# Mutating an antibody Fv against a Rathayibacter DUF222 protein

The starting design is an antibody Fv that sits on a highly charged, mostly loop-built surface of a DUF222 domain-containing protein from Rathayibacter. The target sequence may be just one domain of that protein. All structures and binding effects here come from a prediction model, not from bench experiments.

Target: MGTIDACRLLADRVEALAASDPPPRALIRAVARDIAGIRGGFLGPLDLLSGGRNRIRGRGFAEPYDDDTRGQARHFAGVAGATLHLGGPLAHLLLRTVGGDAAGSADDRLTRRAVEWSRLLRRGRLPVGDAGEWIRREICDCG

Starting design: VH: QVQLQQSGAELVKPGASVKLSCKASGYIFEDANIYWVKQRPGQGLEWIGEIDPENGVTNFNEKFKSKATLTVDKSSSTAYMQLSSLTSEDSAVYYCTRGRRFGYWGQGTLVTVSA VL: DIQMTQSPASLSVSVGETVTITCRASENIYIKLAWYQQKQGKSPQLLVYAANILGDGVPSRFSGSGSGTQYSLKINSLQSEDFGSYYCQHYYSKPFTFGGGTKLEIK

Backbone model:
Amino acid sequence: MGTIDACRLLADRVEALAASDPPPRALIRAVARDIAGIRGGFLGPLDLLSGGRNRIRGRGFAEPYDDDTRGQARHFAGVAGATLHLGGPLAHLLLRTVGGDAAGSADDRLTRRAVEWSRLLRRGRLPVGDAGEWIRREICDCG
Amino acid sequence: QVQLQQSGAELVKPGASVKLSCKASGYIFEDANIYWVKQRPGQGLEWIGEIDPENGVTNFNEKFKSKATLTVDKSSSTAYMQLSSLTSEDSAVYYCTRGRRFGYWGQGTLVTVSA
Amino acid sequence: DIQMTQSPASLSVSVGETVTITCRASENIYIKLAWYQQKQGKSPQLLVYAANILGDGVPSRFSGSGSGTQYSLKINSLQSEDFGSYYCQHYYSKPFTFGGGTKLEIK
Repeated sequence: MGTIDACRLLADRVEALAASDPPPRALIRAVARDIAGIRGGFLGPLDLLSGGRNRIRGRGFAEPYDDDTRGQARHFAGVAGATLHLGGPLAHLLLRTVGGDAAGSADDRLTRRAVEWSRLLRRGRLPVGDAGEWIRREICDCG
Repeated sequence: QVQLQQSGAELVKPGASVKLSCKASGYIFEDANIYWVKQRPGQGLEWIGEIDPENGVTNFNEKFKSKATLTVDKSSSTAYMQLSSLTSEDSAVYYCTRGRRFGYWGQGTLVTVSA
Repeated sequence: DIQMTQSPASLSVSVGETVTITCRASENIYIKLAWYQQKQGKSPQLLVYAANILGDGVPSRFSGSGSGTQYSLKINSLQSEDFGSYYCQHYYSKPFTFGGGTKLEIK
């Protein structure tokens, strides 16, 4: 209870980054950098291989996405960043192999949602101004 | 694939100490606490304590606070439990687990304390 | 410390039957309850957490229920691979404590 609500912080950070109304890919890149330490450009693949950085260490994810660790914000943001380099299907495959996501696990479910979030933004089906609220509504444990 | 690989069985004399290891793989070691559980033959399970691998902070079942010492080595992703002043009551299988709902278990280490 | 009282201590049943194992906490644990299965010679494995959420890969014939101080694990259409010991455990407050176990034997 007194621990950091990392899911809410993730959503709040996304909302803050979206305040300047950036293009979808720029928002996703900023989120991956600020939350998971995944840099843009050719350095991004190197950061993904290293597992990124755990900039928001905490809990607060809804049960389907809770792997009982404090790293799920990094997982979400990192996967979203990976979609910029690899596209959704290949990003998902990479996380299944390198990230150790077992099929049907909480990590696998969170990966699918992060890919979906990225795709909705990039295709214009989710406005960047709503990106944080989508996370709050769909991913976080909001009682 | 999350795995917790524990050290092999120990046969020790009363009064001695033993140090058990639990090597974690398949996830980022610092992201979840490692818990230790005792199971005596034919008996149930007892929670011993836990350690946060990021900062080394521990929490113990009071029953085991003077018996067990928990440490980690981040560089090898390995957690350790040292049991001191062994008696026959300490003969048991000891498990390490990851996460507070004990979703992943090591294979267990049998400790036998024999005169 | 919160005491977990588990019943029955043992049970002998046939394949295909439905089994219910109960667990009573000495105080409210606010659904912070897990169930584990331990087959002979093996480590425990998580079946249910948060009283009613199945662990990854757990067959749907297992289900958990309860709230407050009263909790149950139900196994529908028992299979031969389900024999072994079952334990409940709360993770509401420290120390985390386990029920005494239920040994499930196939008739």

Numbering is sequential along each chain. Residues labelled heavy-chain or light-chain belong to the binder.

The heavy chain makes most of the contacts. CDR-H1 and CDR-H2 bring acidic side chains to target Arg57, Arg70 and Arg74, while the arginines of CDR-H3 meet the acidic stretch from target Asp66 to Asp68. Light-chain CDR-L2 reaches target Glu63, Ser105 and Arg109. Each mutant is built on the running best and compared with it.

## Heavy-chain R101H

Heavy-chain Arg101, in CDR-H3, forms salt bridges with target Asp66 and Asp68, plus hydrogen bonds involving the backbone. With R101H, the binder is expected to bind the target less avidly. The model cannot place the mutant reliably. Histidine is shorter and mostly neutral, so it probably cannot serve this acidic loop as arginine does.

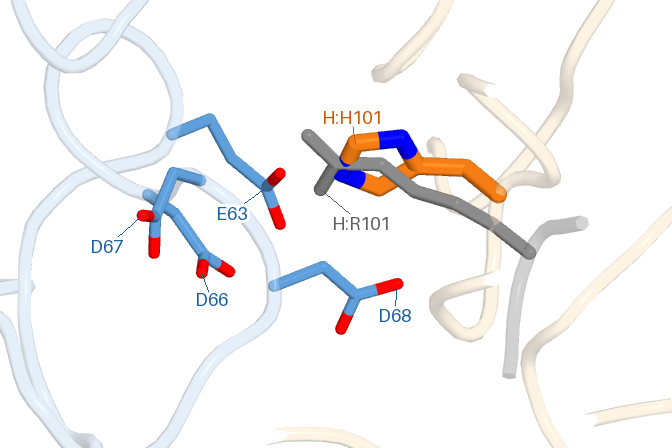
Heavy-chain R101H near target Glu63, Asp66, Asp67 and Asp68, with the old side chain gray, the new one orange and target residues blue. Each close-up shows one of several predicted models, with close polar atoms joined by dashes; a bond that most other predictions lack is treated as absent in the text.

## Heavy-chain G99Y

Heavy-chain Gly99, also in CDR-H3, just grazes target Asp68. Swapping it for tyrosine makes predicted affinity fall. No dependable binding geometry emerges, but a ring may not fit here, or the loop may need glycine's backbone freedom.

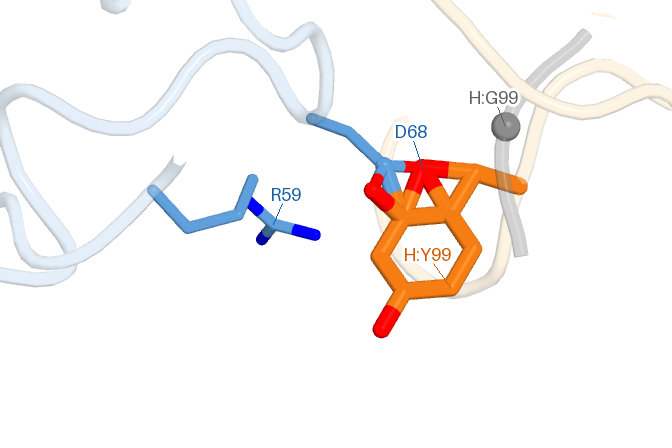
Heavy-chain G99Y with target Arg59 and Asp68.

## Light-chain F96Y

Light-chain Phe96, in CDR-L3, has no consistent contact with the target. According to the prediction, F96Y makes the binder about as good at holding the target as before. Tyrosine stays clear too, so its hydroxyl apparently has nothing to offer. Heavy-chain Ile28 loses contact with target Arg74 at no evident cost, and the starting design remains the running best.

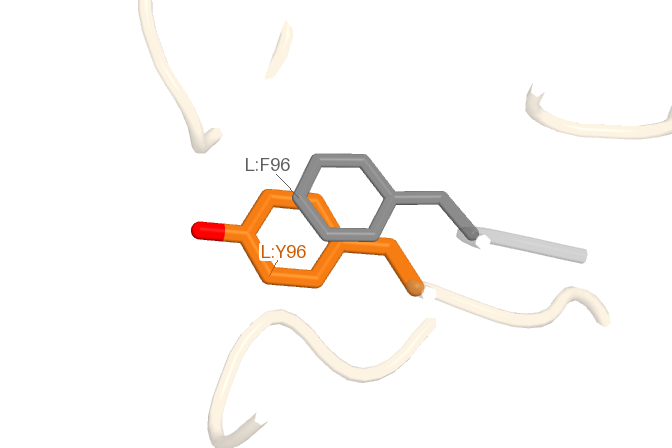
Light-chain F96Y, with no target residue close enough to draw.

## Heavy-chain P53Y

Heavy-chain Pro53, in CDR-H2, brushes target Arg70. Against the running best, P53Y is predicted to give a poorer binder. Its placement is uncertain. Proline may be shaping the loop so that heavy-chain Asp52 and Glu54 face their arginine partners.

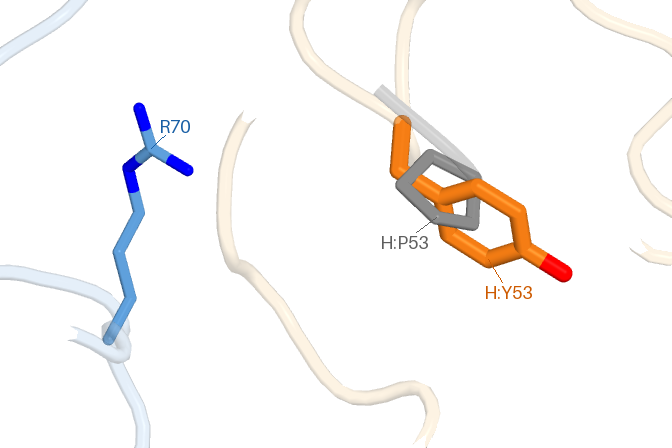
Heavy-chain P53Y beside target Arg70.

## Heavy-chain D31N

Heavy-chain Asp31, in CDR-H1, hydrogen-bonds to target Asn54, forms a salt bridge with Arg74 and pairs backbone to backbone with Arg70. With D31N applied, predicted binding is reduced. The model settles on no trustworthy complex. Since asparagine keeps nearly the same shape, the missing negative charge is the likely cause.

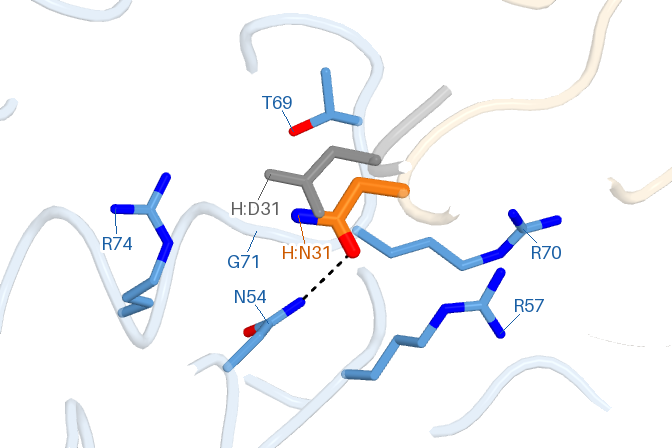
Heavy-chain D31N among target Asn54, Arg57, Thr69, Arg70, Gly71 and Arg74.

## Heavy-chain A32Q

Next along CDR-H1, heavy-chain Ala32 rests against target Thr69. The predicted call on A32Q is that it greatly reduces binding. The mutant cannot be positioned with confidence. The backbones come close here, which probably leaves room for a methyl group but not for glutamine.

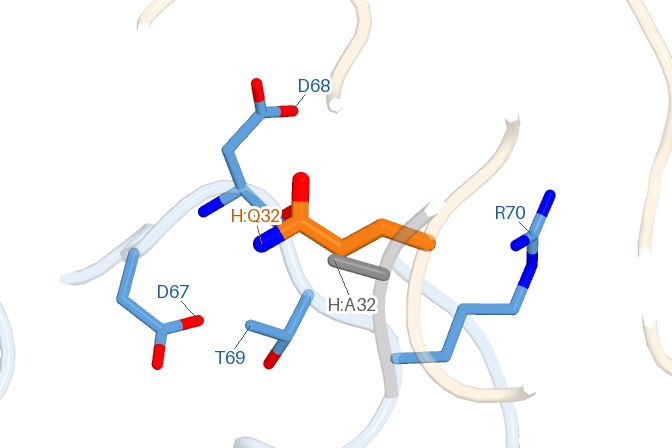
Heavy-chain A32Q with target Asp67, Asp68, Thr69 and Arg70.

## Light-chain A50G

Light-chain Ala50, in CDR-L2, makes no lasting target contact. With A50G, the binder is predicted to bind more avidly, and this mutant becomes the running best.

Glycine only skims target Glu63, but salt bridges appear from heavy-chain Arg101 and light-chain Lys32 to Glu63, and from heavy-chain Arg100 to target Asp66. Heavy-chain Ile28 leaves target Arg74, and heavy-chain Glu30 loses its backbone hydrogen bond to target Arg70. Removing the methyl plausibly lets the acidic loop settle closer to the binder's positive charges.

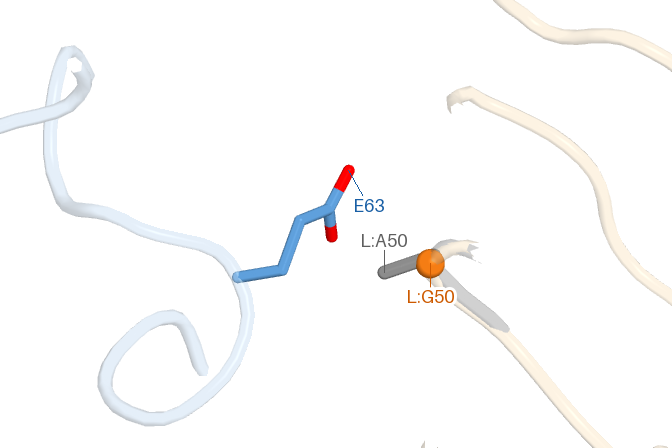
Light-chain A50G near target Glu63, with the old binder laid onto the new pose.

## Heavy-chain N33D

Heavy-chain Asn33, in CDR-H1, hydrogen-bonds to target Arg70. When N33D is introduced, computed affinity rises, so the mutation is carried forward. Aspartate forms salt bridges with both target Arg59 and Arg70. The gain likely comes from adding a complementary charge without changing the side chain's reach.

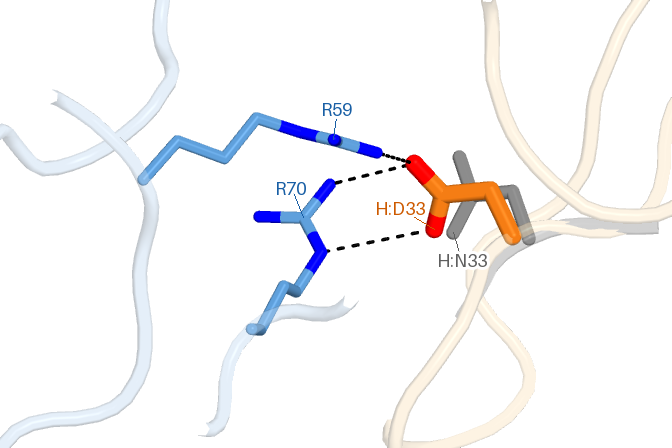
Heavy-chain N33D with target Arg59 and Arg70.

## Heavy-chain D52Y

Heavy-chain Asp52, in CDR-H2, forms salt bridges with target Arg57 and Arg70. According to the prediction, D52Y makes the binder better at holding the target, and it joins the running best.

The tyrosine lies against target Arg70, while heavy-chain Asp31 picks up a salt bridge to Arg57 and regains its hydrogen bond to Asn54. Aromatic rings pair well with arginine's flat guanidinium group. With heavy-chain Asp31 and Asp33 supplying charge nearby, a ring may be worth more than another carboxylate.

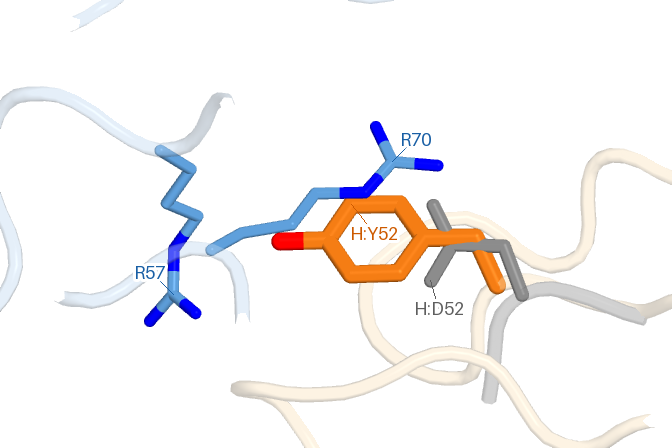
Heavy-chain D52Y with target Arg57 and Arg70.

## Heavy-chain D33E

Heavy-chain Asp33 now bridges target Arg59 and Arg70. Against the running best, D33E is predicted to leave a weaker binder. Glutamate keeps Arg59 but loses Arg70, which pairs with heavy-chain Glu54 instead. Heavy-chain Arg100 and Arg101 also lose their salt bridges to target Asp68. The charge is unchanged, so the extra methylene probably misplaces the carboxylate.

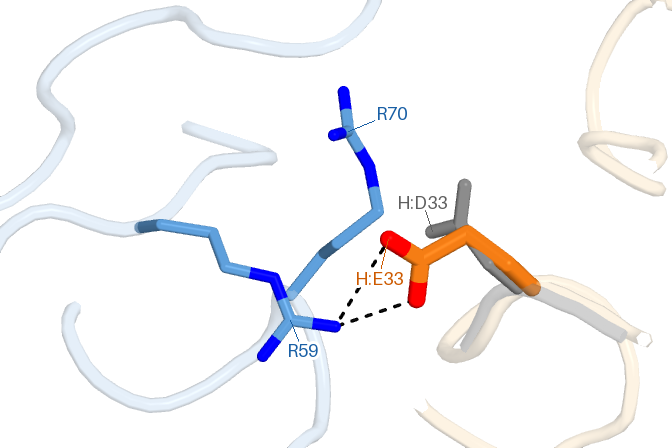
Heavy-chain D33E with target Arg59 and Arg70.

## Light-chain G50Y

Light-chain Gly50 makes only glancing contact with target Glu63. With G50Y applied, modelled binding is much reduced. Tyrosine does touch Glu63 and hydrogen-bonds to target Asp66. However, heavy-chain Arg100 and light-chain Lys32 lose their salt bridges to Glu63, and light-chain Tyr49 loses a hydrogen bond to target Arg109.

Glycine, alanine and tyrosine together suggest that space matters most here. The ring's own contacts seem not to repay what it displaces.

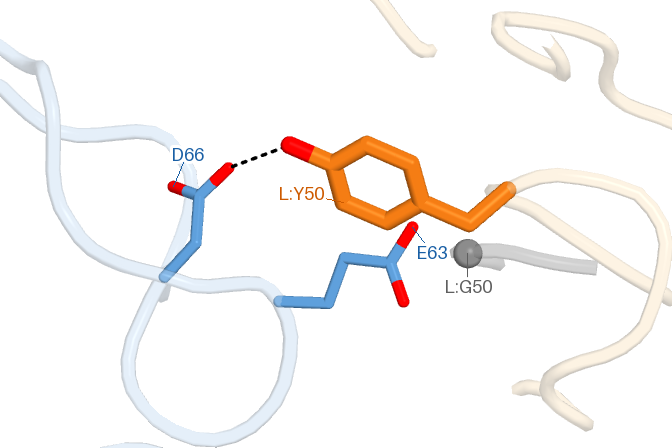
Light-chain G50Y with target Glu63 and Asp66.

## Light-chain K32F

Light-chain Lys32, in CDR-L1, forms salt bridges with target Glu63 and Asp141. For K32F, the predicted call is a large drop in binding. Phenylalanine merely leans on Glu63, and the salt bridges from heavy-chain Asp33 to target Arg59 and from heavy-chain Arg100 to target Asp68 also go. A neutral ring likely cannot replace a positive charge between carboxylates.

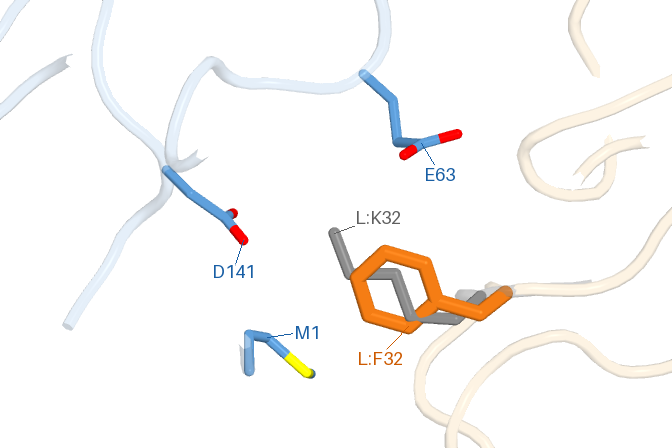
Light-chain K32F with target Met1, Glu63 and Asp141.

## Heavy-chain G99R

Heavy-chain Gly99 still sits at the edge of target Asp68. With G99R, the binder is expected to bind far less avidly. The model finds no convincing arrangement, despite the nearby acid. Since tyrosine also fares badly, bulk or the loss of glycine's flexibility seems the shared problem, and repulsion from target Arg59 could add to it.

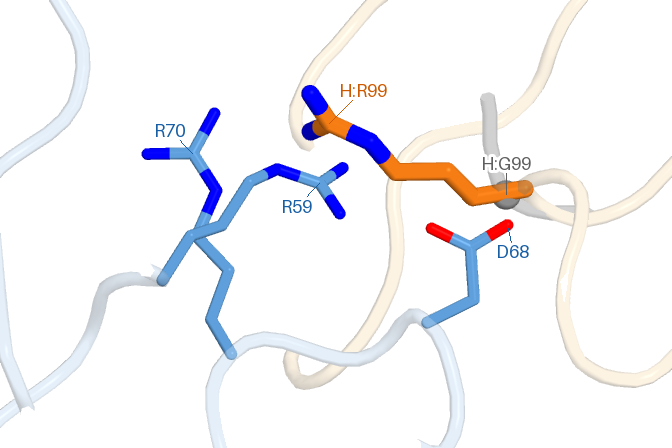
Heavy-chain G99R laid onto the earlier design's pose, with target Arg59, Asp68 and Arg70.

## Heavy-chain Y52R

Heavy-chain Tyr52 lies against target Arg70. Changing it to arginine lowers predicted affinity. The new side chain reaches the target's N-terminus, touching Met1 and hydrogen-bonding to Thr3 and the Gly2 backbone, but it also puts positive charge beside Arg70. Heavy-chain Glu54 gains a salt bridge to Arg70, while heavy-chain Asp33 loses its bridge to target Arg59. Repulsion and the lost ring probably outweigh the added contacts.

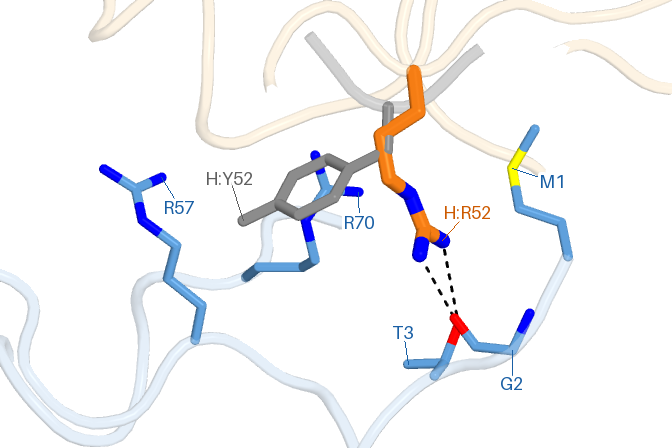
Heavy-chain Y52R with target Met1, Gly2, Thr3, Arg57 and Arg70.

## Heavy-chain D33G

Heavy-chain Asp33 pairs with target Arg59 and Arg70. According to the prediction, D33G makes the binder much worse at holding the target. No reliable complex is obtained. Across the residues tried, the site appears to want both charge and a particular length: asparagine lacks the first, glutamate overshoots the second, and glycine offers neither.

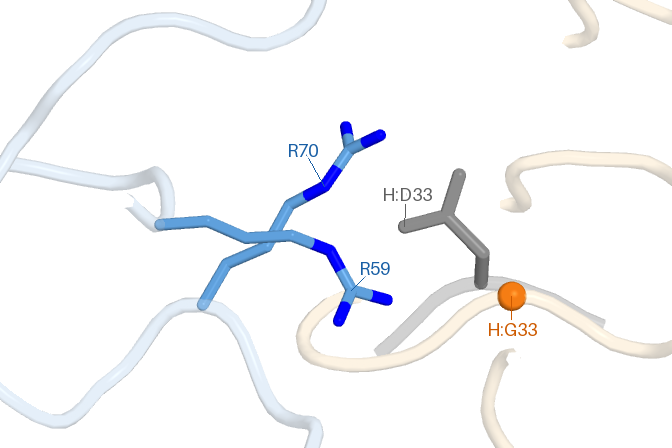
Heavy-chain D33G with target Arg59 and Arg70.

## Heavy-chain D31F

Heavy-chain Asp31 now has salt bridges to target Arg57 and Arg74, along with its hydrogen bonds to Asn54 and the Arg70 backbone. Against the running best, D31F is predicted to give a poorer binder. Phenylalanine keeps the backbone pairing and nestles against Asn54 and Arg74, but the salt bridges go, and heavy-chain Glu54 pairs with Arg57 instead. As with D31N, losing the charge is the likely cost.

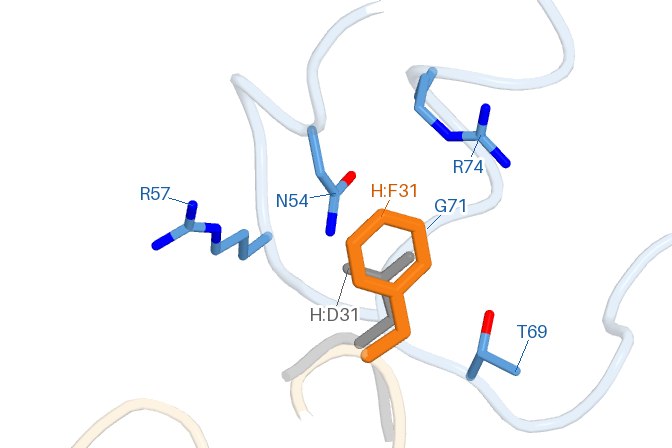
Heavy-chain D31F among target Asn54, Arg57, Thr69, Gly71 and Arg74.

## Heavy-chain F102S

Heavy-chain Phe102, in CDR-H3, has only slight contact with target Asp68. With F102S applied, predicted binding is enhanced, making this mutant the running best. Serine's contact is just as slight, and the salt bridges from heavy-chain Arg100 to target Glu63 and from heavy-chain Arg101 to target Asp68 disappear. The contacts do not explain the gain.

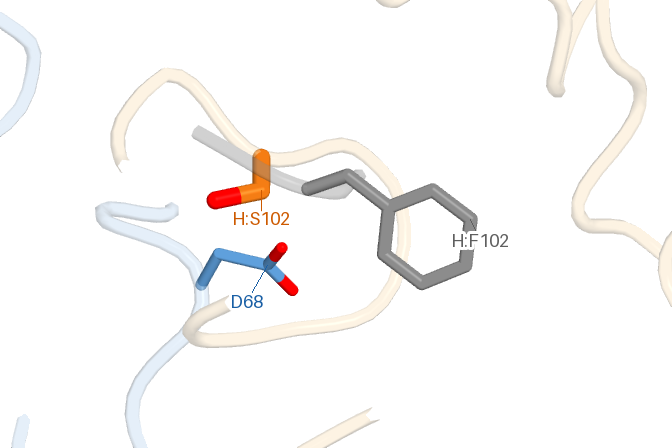
Heavy-chain F102S near target Asp68.

## The overall best design

The best design combines light-chain A50G with heavy-chain N33D, D52Y and F102S. It is predicted to bind far better than the starting design, and its interface is modelled with confidence.

Final design: VH: QVQLQQSGAELVKPGASVKLSCKASGYIFEDADIYWVKQRPGQGLEWIGEIYPENGVTNFNEKFKSKATLTVDKSSSTAYMQLSSLTSEDSAVYYCTRGRRSGYWGQGTLVTVSA VL: DIQMTQSPASLSVSVGETVTITCRASENIYIKLAWYQQKQGKSPQLLVYGANILGDGVPSRFSGSGSGTQYSLKINSLQSEDFGSYYCQHYYSKPFTFGGGTKLEIK

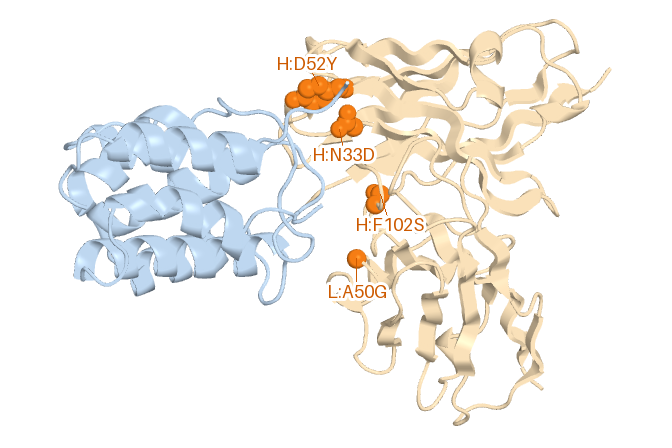
The whole final complex, with the target pale blue, the binder pale orange and side chains that differ from the start as orange spheres.

## What this target wants from a binder

On the target's basic patch of Arg57, Arg59, Arg70 and Arg74, the predictions favor aspartates at heavy-chain positions 31 and 33, with tyrosine at heavy-chain 52 to lie against Arg70. They disfavor neutralizing either aspartate, lengthening the one at 33 or putting arginine at 52.

On the target's acidic patch of Glu63, Asp66, Asp68 and Asp141, they favor long, positive side chains: heavy-chain Arg101 and light-chain Lys32. Heavy-chain Arg100 also takes part, though it is untested.

Around those charges, the predictions favor small residues: glycine at light-chain 50 and heavy-chain 99, alanine at heavy-chain 32 and, for unclear reasons, serine at heavy-chain 102. They also prefer heavy-chain Pro53 to tyrosine. Bulk at these positions looks best avoided, and new contacts are no guarantee of a predicted gain when they disturb the surrounding salt bridges.